The binder, a nanobody, covered a mixed surface on a DUF1811 domain-containing protein from Bacillales: a helical face bearing charged, aliphatic and aromatic side chains, and neighbouring histidine-bearing and aromatic loops. All structures and binding effects described here came from computation, not experiment.

Target sequence: MRYSDMNEIELVKETERLRREAKRKVNEGKFHEVNVLEQKYYFAKSYLMNPEDIEPGTVYHVHGEAGIFKVNFVRGVMAWGYVNNQHPEVAFPIGRLYRPDWSDKGDCNE

Starting nanobody: QVQLQESGGGLVQPGGSLRLSCAASGTVDGSLSMGWYRQAPGKERELVASITLVLNTNYAESVEGRFTISRDNVKNTLYLQMNSLKPEDTAMYYCRDLDTGSWGQGTQVTVSS

Folding the sequences together gives this model.
């Protein structure tokens, strides 16, 4: 079943399953499998998010990447932009983006 | 919800070393990505280092080669080994769960001659 076909309850269960399995595979030293599970996790997480919460023109950090990512536009669950203002334009699932600073505009309270 | 508690800060001479720890607990069974931030007086909080479950790391240019981030996924603990400390490293250091955005309370590191 594709993640786009899952409801919220199914997606939450899938993200929890992926997290647990990734941790188990780390403990087994199977890092290639962990990388696959992490990519699936961020992709599934993207479908639990509102794409409108990602602001074009804003910089983000990307889980597992160096540098900063400046979003040009969002299409579906994918954000397109430039890492460190360098070509070529690349895409990441929006669930793989996180805010770079203390400013908690979407995570207020304490 | 993830609860984060930093420890290991203190006063150290330039050139010295400290090891920071961050214990993670709560309803989430381990975080996939974790990071250390710091905030010096009068400055904005900045990312110092980050690490994923596959142990893929990222460092601020100012600390590369001197600081090492690591994690123990069994203990749910994040570490920052800080070597060759400089007065410019003086700051409050915060642990962050990069998936949830949750912050620890911070631990003070002071590097003074």
């Amino acid at each position: 079943m594709r993640y786009s076909d899952m409801n919220e309850i199914e997606l939450v269960k899938e993200t929890e399953r992926l997290r647990r399995e990734a941790k188990r595979k780390v403990n087994e030293g199977k890092f290639h499998e962990v990388n696959v599970l992490e990519q699936k996790y961020y992709f599934a997480k993207s479908y639990l998010m509102n794409p409108e919460d990602i602001e074009p023109g804003t910089v983000y950090h990307v889980h597992g990447e160096a540098g900063i990512f400046k979003v040009n536009f969002v299409r579906g669950v994918m954000a397109w932009g430039y890492v460190n203002n360098q070509h070529p334009e690349v895409a990441f699932p929006i669930g793989r983006l996180y805010r770079p600073d203390w400013s908690d505009k979407g995570d207020c309270n304490e | 919800q993830v609860q984060l508690q930093e420890s290991g800060g203190g006063l150290v001479q330039p050139g010295g070393s400290l090891r920071l720890s961050c214990a993670a607990s709560g309803t989430v069974d381990g975080s996939l990505s974790m990071g250390w931030y710091r905030q010096a007086p009068g400055k904005e909080r900045e990312l110092v280092a980050s690490i994923t479950l596959v142990l893929n790391t990222n460092y601020a240019e100012s600390v590369e080669g001197r600081f090492t981030i690591s994690r123990d996924n069994v203990k749910n603990t994040l570490y920052l080994q800080m070597n060759s400390l400089k007065p410019e490293d003086t700051a409050m250091y915060y642990c962050r769960d990069l998936d949830t955005g949750s912050w620890g309370q911070g631990t003070q590191v002071t590097v003074s001659s």

Numbering runs sequentially along each chain, without an antibody scheme. Mutated residues always belong to the binder and their contact partners to the target. Each mutant was built on, and compared with, the best design so far, called the incumbent.

## Mutant 1: position 29

Asp29→Tyr replaced a CDR1 residue that grazed the target's Arg19, Arg20 and Lys23. Predicted binding showed essentially no change. The tyrosine only brushed Arg19 and Lys23, apparently too loosely to matter.

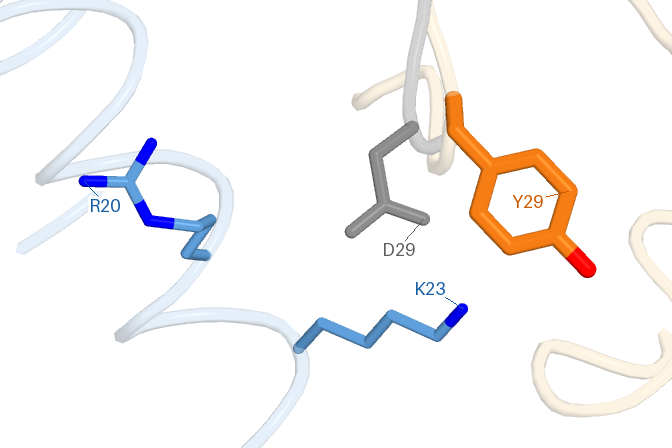
Asp29→Tyr near the target's Arg20 and Lys23, with the old side chain gray, the new one orange and target residues blue. The close-ups each come from a single predicted structure, whose polar contacts are dashed; the description keeps to bonds found in a majority of the models.

## Mutant 2: all three loops

In Val28→Leu + Leu53→Tyr + Leu98→Asn + Asp99→Tyr, only Val28 had lacked a steady partner. Leu53 had rested on the target's Ala22 and Val26, Leu98 on Tyr98, and Asp99 had hydrogen-bonded to Tyr42. The set rendered the binder far less potent in prediction. No reliable docking emerged, and no single mutation could be blamed.

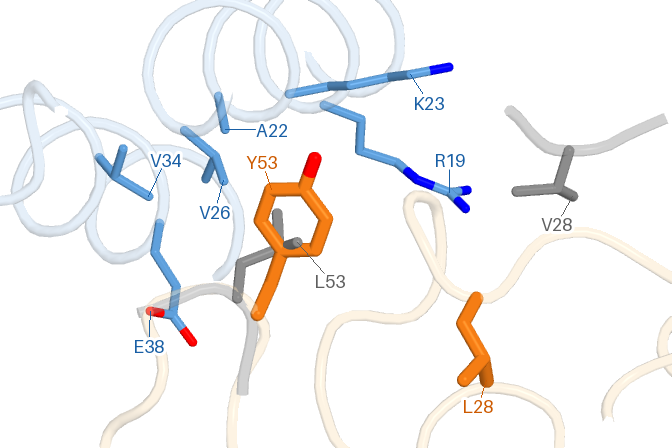
Leu53→Tyr and Val28→Leu, with the target's Ala22, Val26 and Glu38.

## Mutant 3: two leucines and CDR3

Leu32→Asn + Leu53→Ile + Arg96→Gly + Gly101→Lys altered Leu32's packing against the target's Arg19 and Tyr41, Leu53's hydrophobic seat, Arg96's bond to the Arg99 backbone, and an unengaged glycine. Predicted recognition was much poorer. The binding mode became uncertain, perhaps because several anchors changed together.

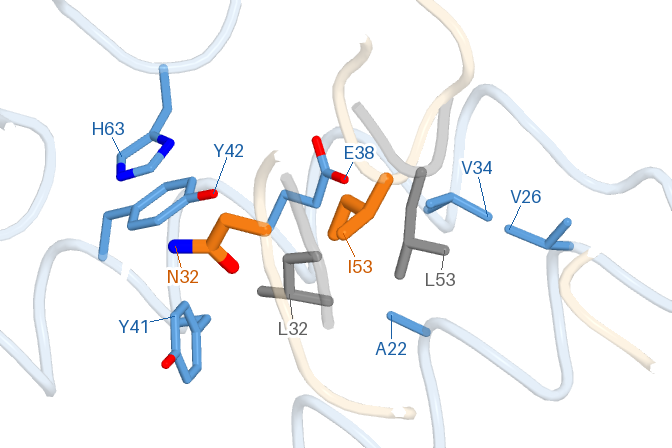
Leu53→Ile and Leu32→Asn, overlaid on the incumbent's pose by the target's Val26 and Tyr41.

## Mutant 4: CDR2 and CDR3

Leu53→Ile + Asn56→Glu + Arg96→Asn + Leu98→Thr revisited three of those contacts and changed Asn56, which had bonded to the target's Gly64 backbone. Carrying them, the binder was severely impaired in modelled binding. It found no convincing position; a new carboxylate near the target's acidic residues may have contributed.

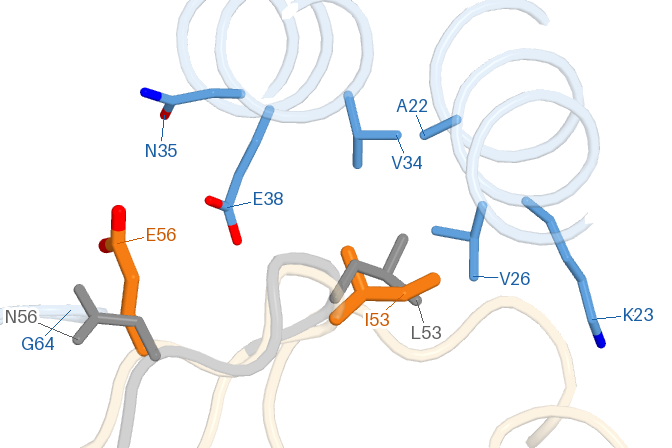
Leu53→Ile and Asn56→Glu, with the target's Val26, Glu38 and Gly64.

## Mutant 5: threonine at 33

Ser33→Thr added a methyl group to a CDR1 residue that touched and hydrogen-bonded to the target's His63. The computed change in binding was a decrease. The complex could not be placed with confidence, leaving the cause unclear, since threonine retains the hydroxyl.

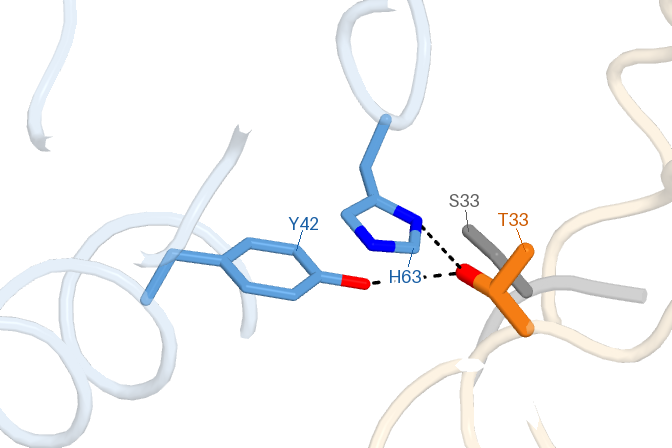
Ser33→Thr beside the target's Tyr42 and His63.

## Mutant 6: glutamine at 33

Ser33→Gln put a longer polar group at the same His63 contact. It made the binder less potent in prediction. Again no dependable geometry appeared, suggesting that hydrogen-bonding ability alone could not substitute for serine's compact shape.

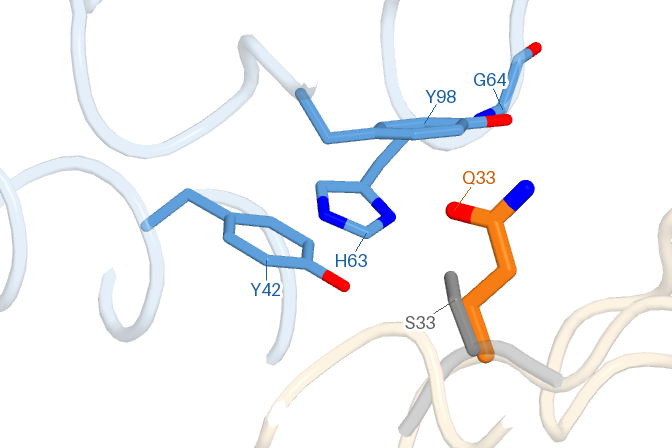
Ser33→Gln among the target's Tyr42, His63 and Tyr98.

## Mutant 7: CDR1 and position 96

Gly30→Ser + Ser33→Phe + Arg96→Pro changed a glycine skimming the target's Arg19 and Lys23, along with the residues bonded to His63 and Arg99. Modelled recognition was far poorer. Docking was unresolved; a bulky ring at 33 and a backbone-restricting proline were both plausible causes.

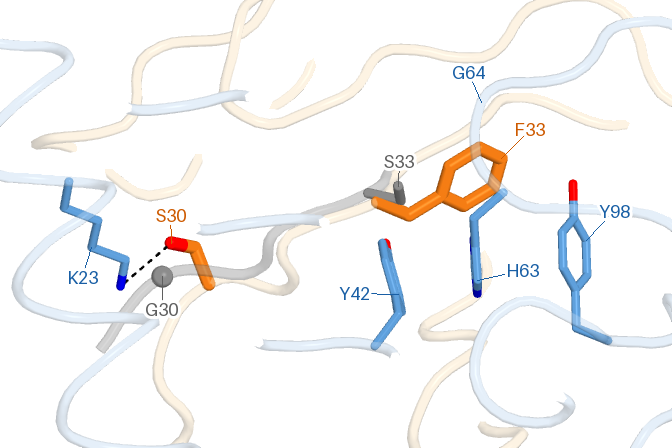
Ser33→Phe and Gly30→Ser, with the target's Lys23, Tyr42 and His63.

## Mutant 8: position 30

Gly30→Ile gave that lightly engaged glycine a branched side chain. The binder was about unchanged in predicted binding. Isoleucine also merely skimmed the target's Arg19 and Lys23, so this spot seemed to accept bulk without rewarding it.

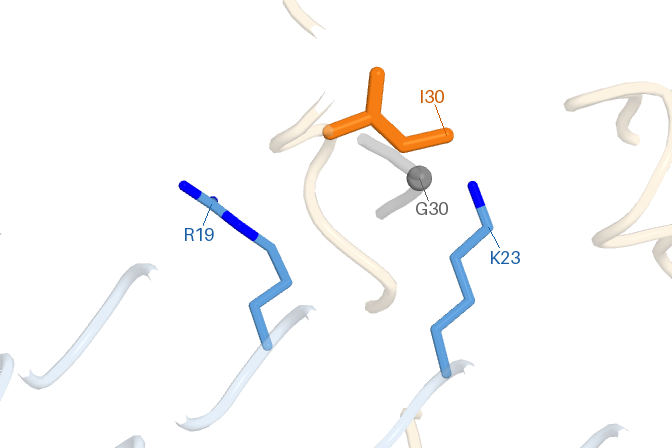
Gly30→Ile near the target's Arg19 and Lys23.

## Mutant 9: position 54

Val54→Ser replaced a CDR2 residue lying against the target's Val34 and Asn35. Predicted binding showed a large increase, and this mutant became the incumbent. Serine kept both contacts and hydrogen-bonded to Glu38 through its backbone and side chain, although the binder's Asn76 lost its bond to the target's Lys23. The carboxylate probably preferred a small hydrogen-bond donor to a branched hydrocarbon.

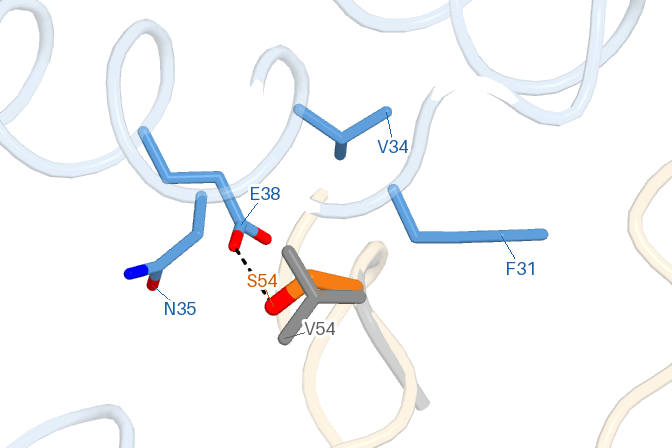
Val54→Ser with the target's Val34, Asn35 and Glu38.

## Mutant 10: position 99

Asp99→Arg reversed the charge of a CDR3 residue that lay against and bonded to the target's Tyr42. It left the binder much less potent in prediction. No credible complex formed, plausibly because a long cation was ill suited to the neighbourhood of the target's Arg19 and Lys45.

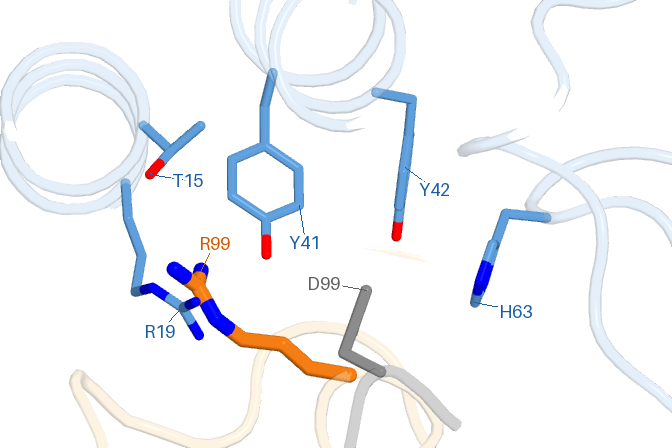
Asp99→Arg, overlaid on the incumbent's pose near the target's Arg19, Tyr41 and Tyr42.

## Mutant 11: positions 29, 54 and 98

In Asp29→Tyr + Ser54→Gly + Leu98→Phe, the aspartate had contacted the target's Arg19 and Lys23, the serine Val34, Asn35 and Glu38, and the leucine Tyr98. Predicted recognition was better, and all three were carried forward. Tyr29 lay against Arg19 and Arg20, Gly54 kept only the backbone bond to Glu38, and Phe98 reached His63 as well as Tyr98. Added aromatic packing may have outweighed the lost hydroxyl, though no mutation could claim the credit.

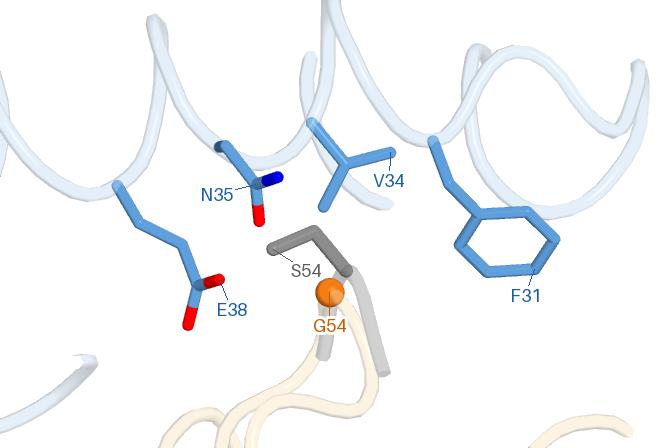
Ser54→Gly with the target's Val34, Asn35 and Glu38.

## Mutant 12: positions 30, 50 and 99

Gly30→Ala + Ser50→Val + Asp99→Phe altered three polar contacts. Gly30's backbone had bonded to the target's Arg19, Ser50 to Tyr98, and Asp99 to Tyr41, with salt bridges to Arg19 and Lys45. The binder was greatly impaired in computed binding. Its placement was indeterminate, and the missing carboxylate was a likely contributor.

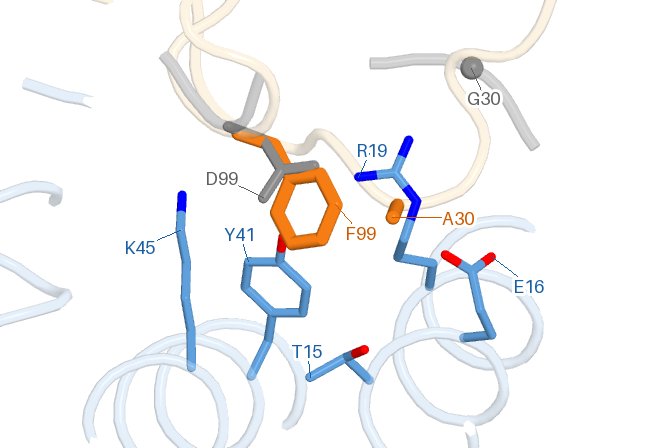
Asp99→Phe and Gly30→Ala, overlaid on the incumbent's pose by the target's Arg19, Tyr41 and Lys45.

## Mutant 13: positions 29, 33 and 54

Tyr29→Phe + Ser33→Thr + Gly54→Leu changed residues that had engaged the target's Arg19 and Arg20, Tyr42 and His63, and Glu38, respectively. The predicted effect on binding was a large decrease. Phe29 held only Arg20, while Thr33 bonded to both Tyr42 and His63, so threonine could fit here. Leu54 touched Phe31, Val34 and Asn35 but lost the Glu38 bond. As with valine, hydrophobic bulk may have kept the loop from that carboxylate.

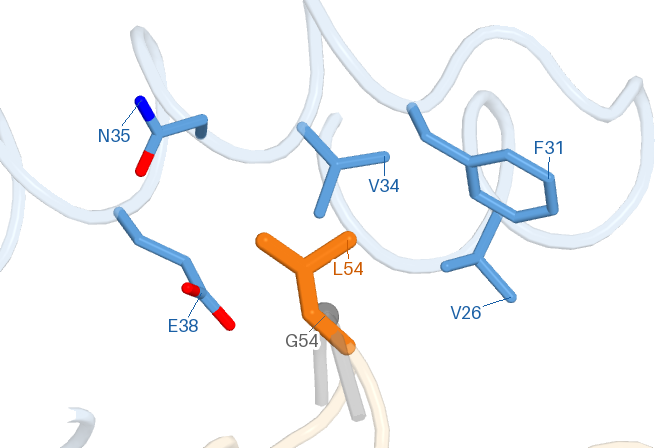
Gly54→Leu among the target's Phe31, Val34, Asn35 and Glu38.

## Mutant 14: positions 33, 50 and 55

Ser33→Gly + Ser50→Gly + Leu55→Asp removed hydroxyls bonded to the target's Tyr42 and Tyr98, and a leucine resting on Phe31. These rendered the binder far less potent in the model. No trustworthy arrangement remained, perhaps reflecting both the lost bonds and a charge facing an aromatic ring.

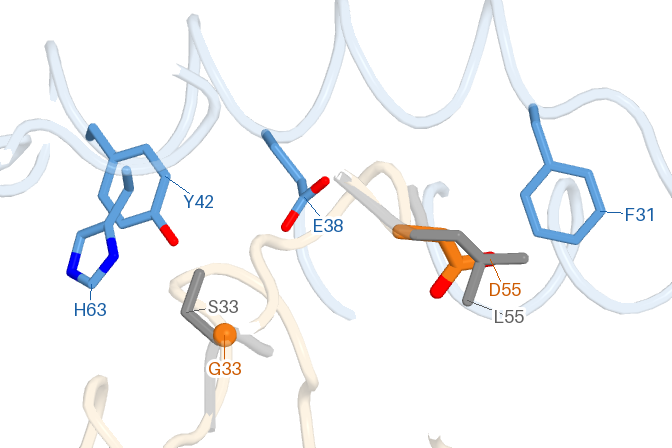
Ser33→Gly and Leu55→Asp, overlaid on the incumbent's pose with the target's Phe31, Tyr42 and His63.

## Mutant 15: positions 31, 54, 56 and 98

In Ser31→Pro + Gly54→Ser + Asn56→Ile + Phe98→Leu, Ser31 had grazed the target's Arg19, Gly54 had bonded to Glu38, Asn56 had contacted Asn35 and Gly64, and Phe98 His63 and Tyr98. Modelled recognition was better, making this the incumbent. Ser54 regained its packing and side-chain bond to Glu38, Ile56 kept Gly64, Leu98 kept Tyr98, and Pro31 stayed peripheral. The restored hydroxyl probably helped, though it was not isolated here.

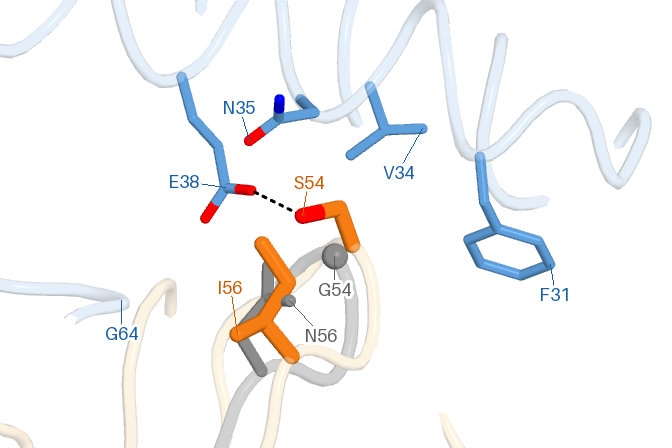
Gly54→Ser and Asn56→Ile, with the target's Asn35, Glu38 and Gly64.

## Mutant 16: CDR1 and CDR2

Tyr29→Trp + Ser33→Leu + Ile56→Ser + Asn58→Phe replaced residues engaging, in turn, the target's Arg19, Arg20 and Lys23; Tyr42 and His63; Gly64; and the Glu65–Ala66 backbone. Carrying them, the binder was impaired in predicted binding. Trp29 gained a bond to Glu16, Leu33 lay against His63 and Tyr98, Phe58 met His61, and Ser56 had no steady partner. The new packing apparently could not repay the hydrogen bonds lost at 33 and 58.

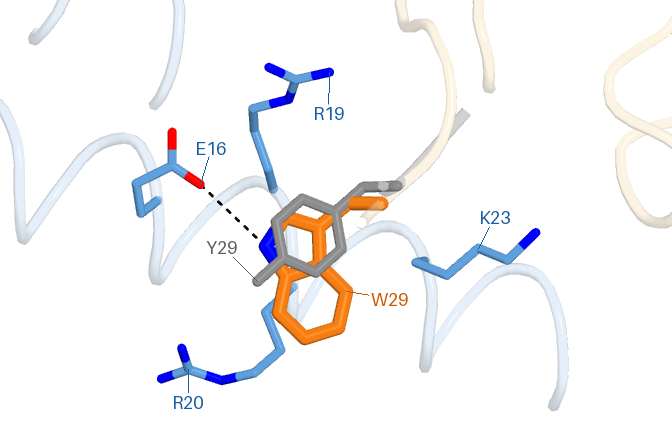
Tyr29→Trp with the target's Glu16, Arg19, Arg20 and Lys23.

## What the target favored

The best design was mutant 15, which carried Asp29→Tyr + Ser31→Pro + Val54→Ser + Asn56→Ile. It had a confidently modelled interface and far better predicted binding than the start.

Final nanobody: QVQLQESGGGLVQPGGSLRLSCAASGTVYGPLSMGWYRQAPGKERELVASITLSLITNYAESVEGRFTISRDNVKNTLYLQMNSLKPEDTAMYYCRDLDTGSWGQGTQVTVSS

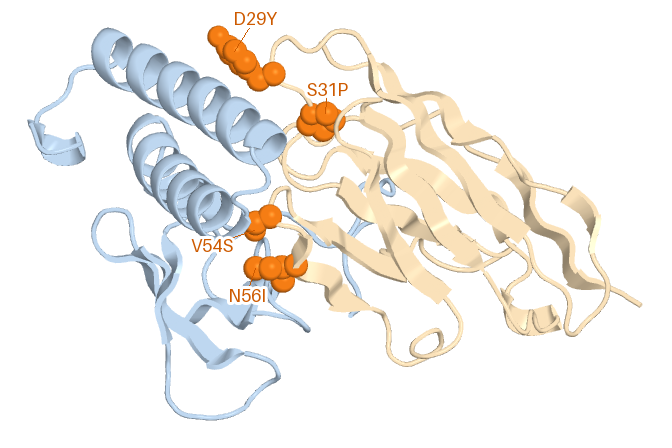
The final complex, with the target pale blue, the binder pale orange and side chains differing from the start as orange spheres.

The predictions favored a small residue at binder position 54 able to bond to the target's Glu38, with serine the best supported. They also favored serine at 33, between the target's Tyr42 and His63, and aspartate at 99, near Tyr41 and Lys45.

Around these polar anchors, the binder's Leu32, Leu53, Leu55 and Leu98 covered the target's Tyr41, Ala22 and Val26, Phe31, and Tyr98, respectively. The binder's Asn58 and Arg96 held target backbone, and its framework Arg45 and Trp103 met the target's Trp102. These roles rested on modelled contacts rather than single mutations. Binder positions 29 and 30 tolerated larger side chains.

The predictions argued against hydrophobic bulk at 54, enlarging Ser33, a positive charge at 99, and replacing several anchors at once.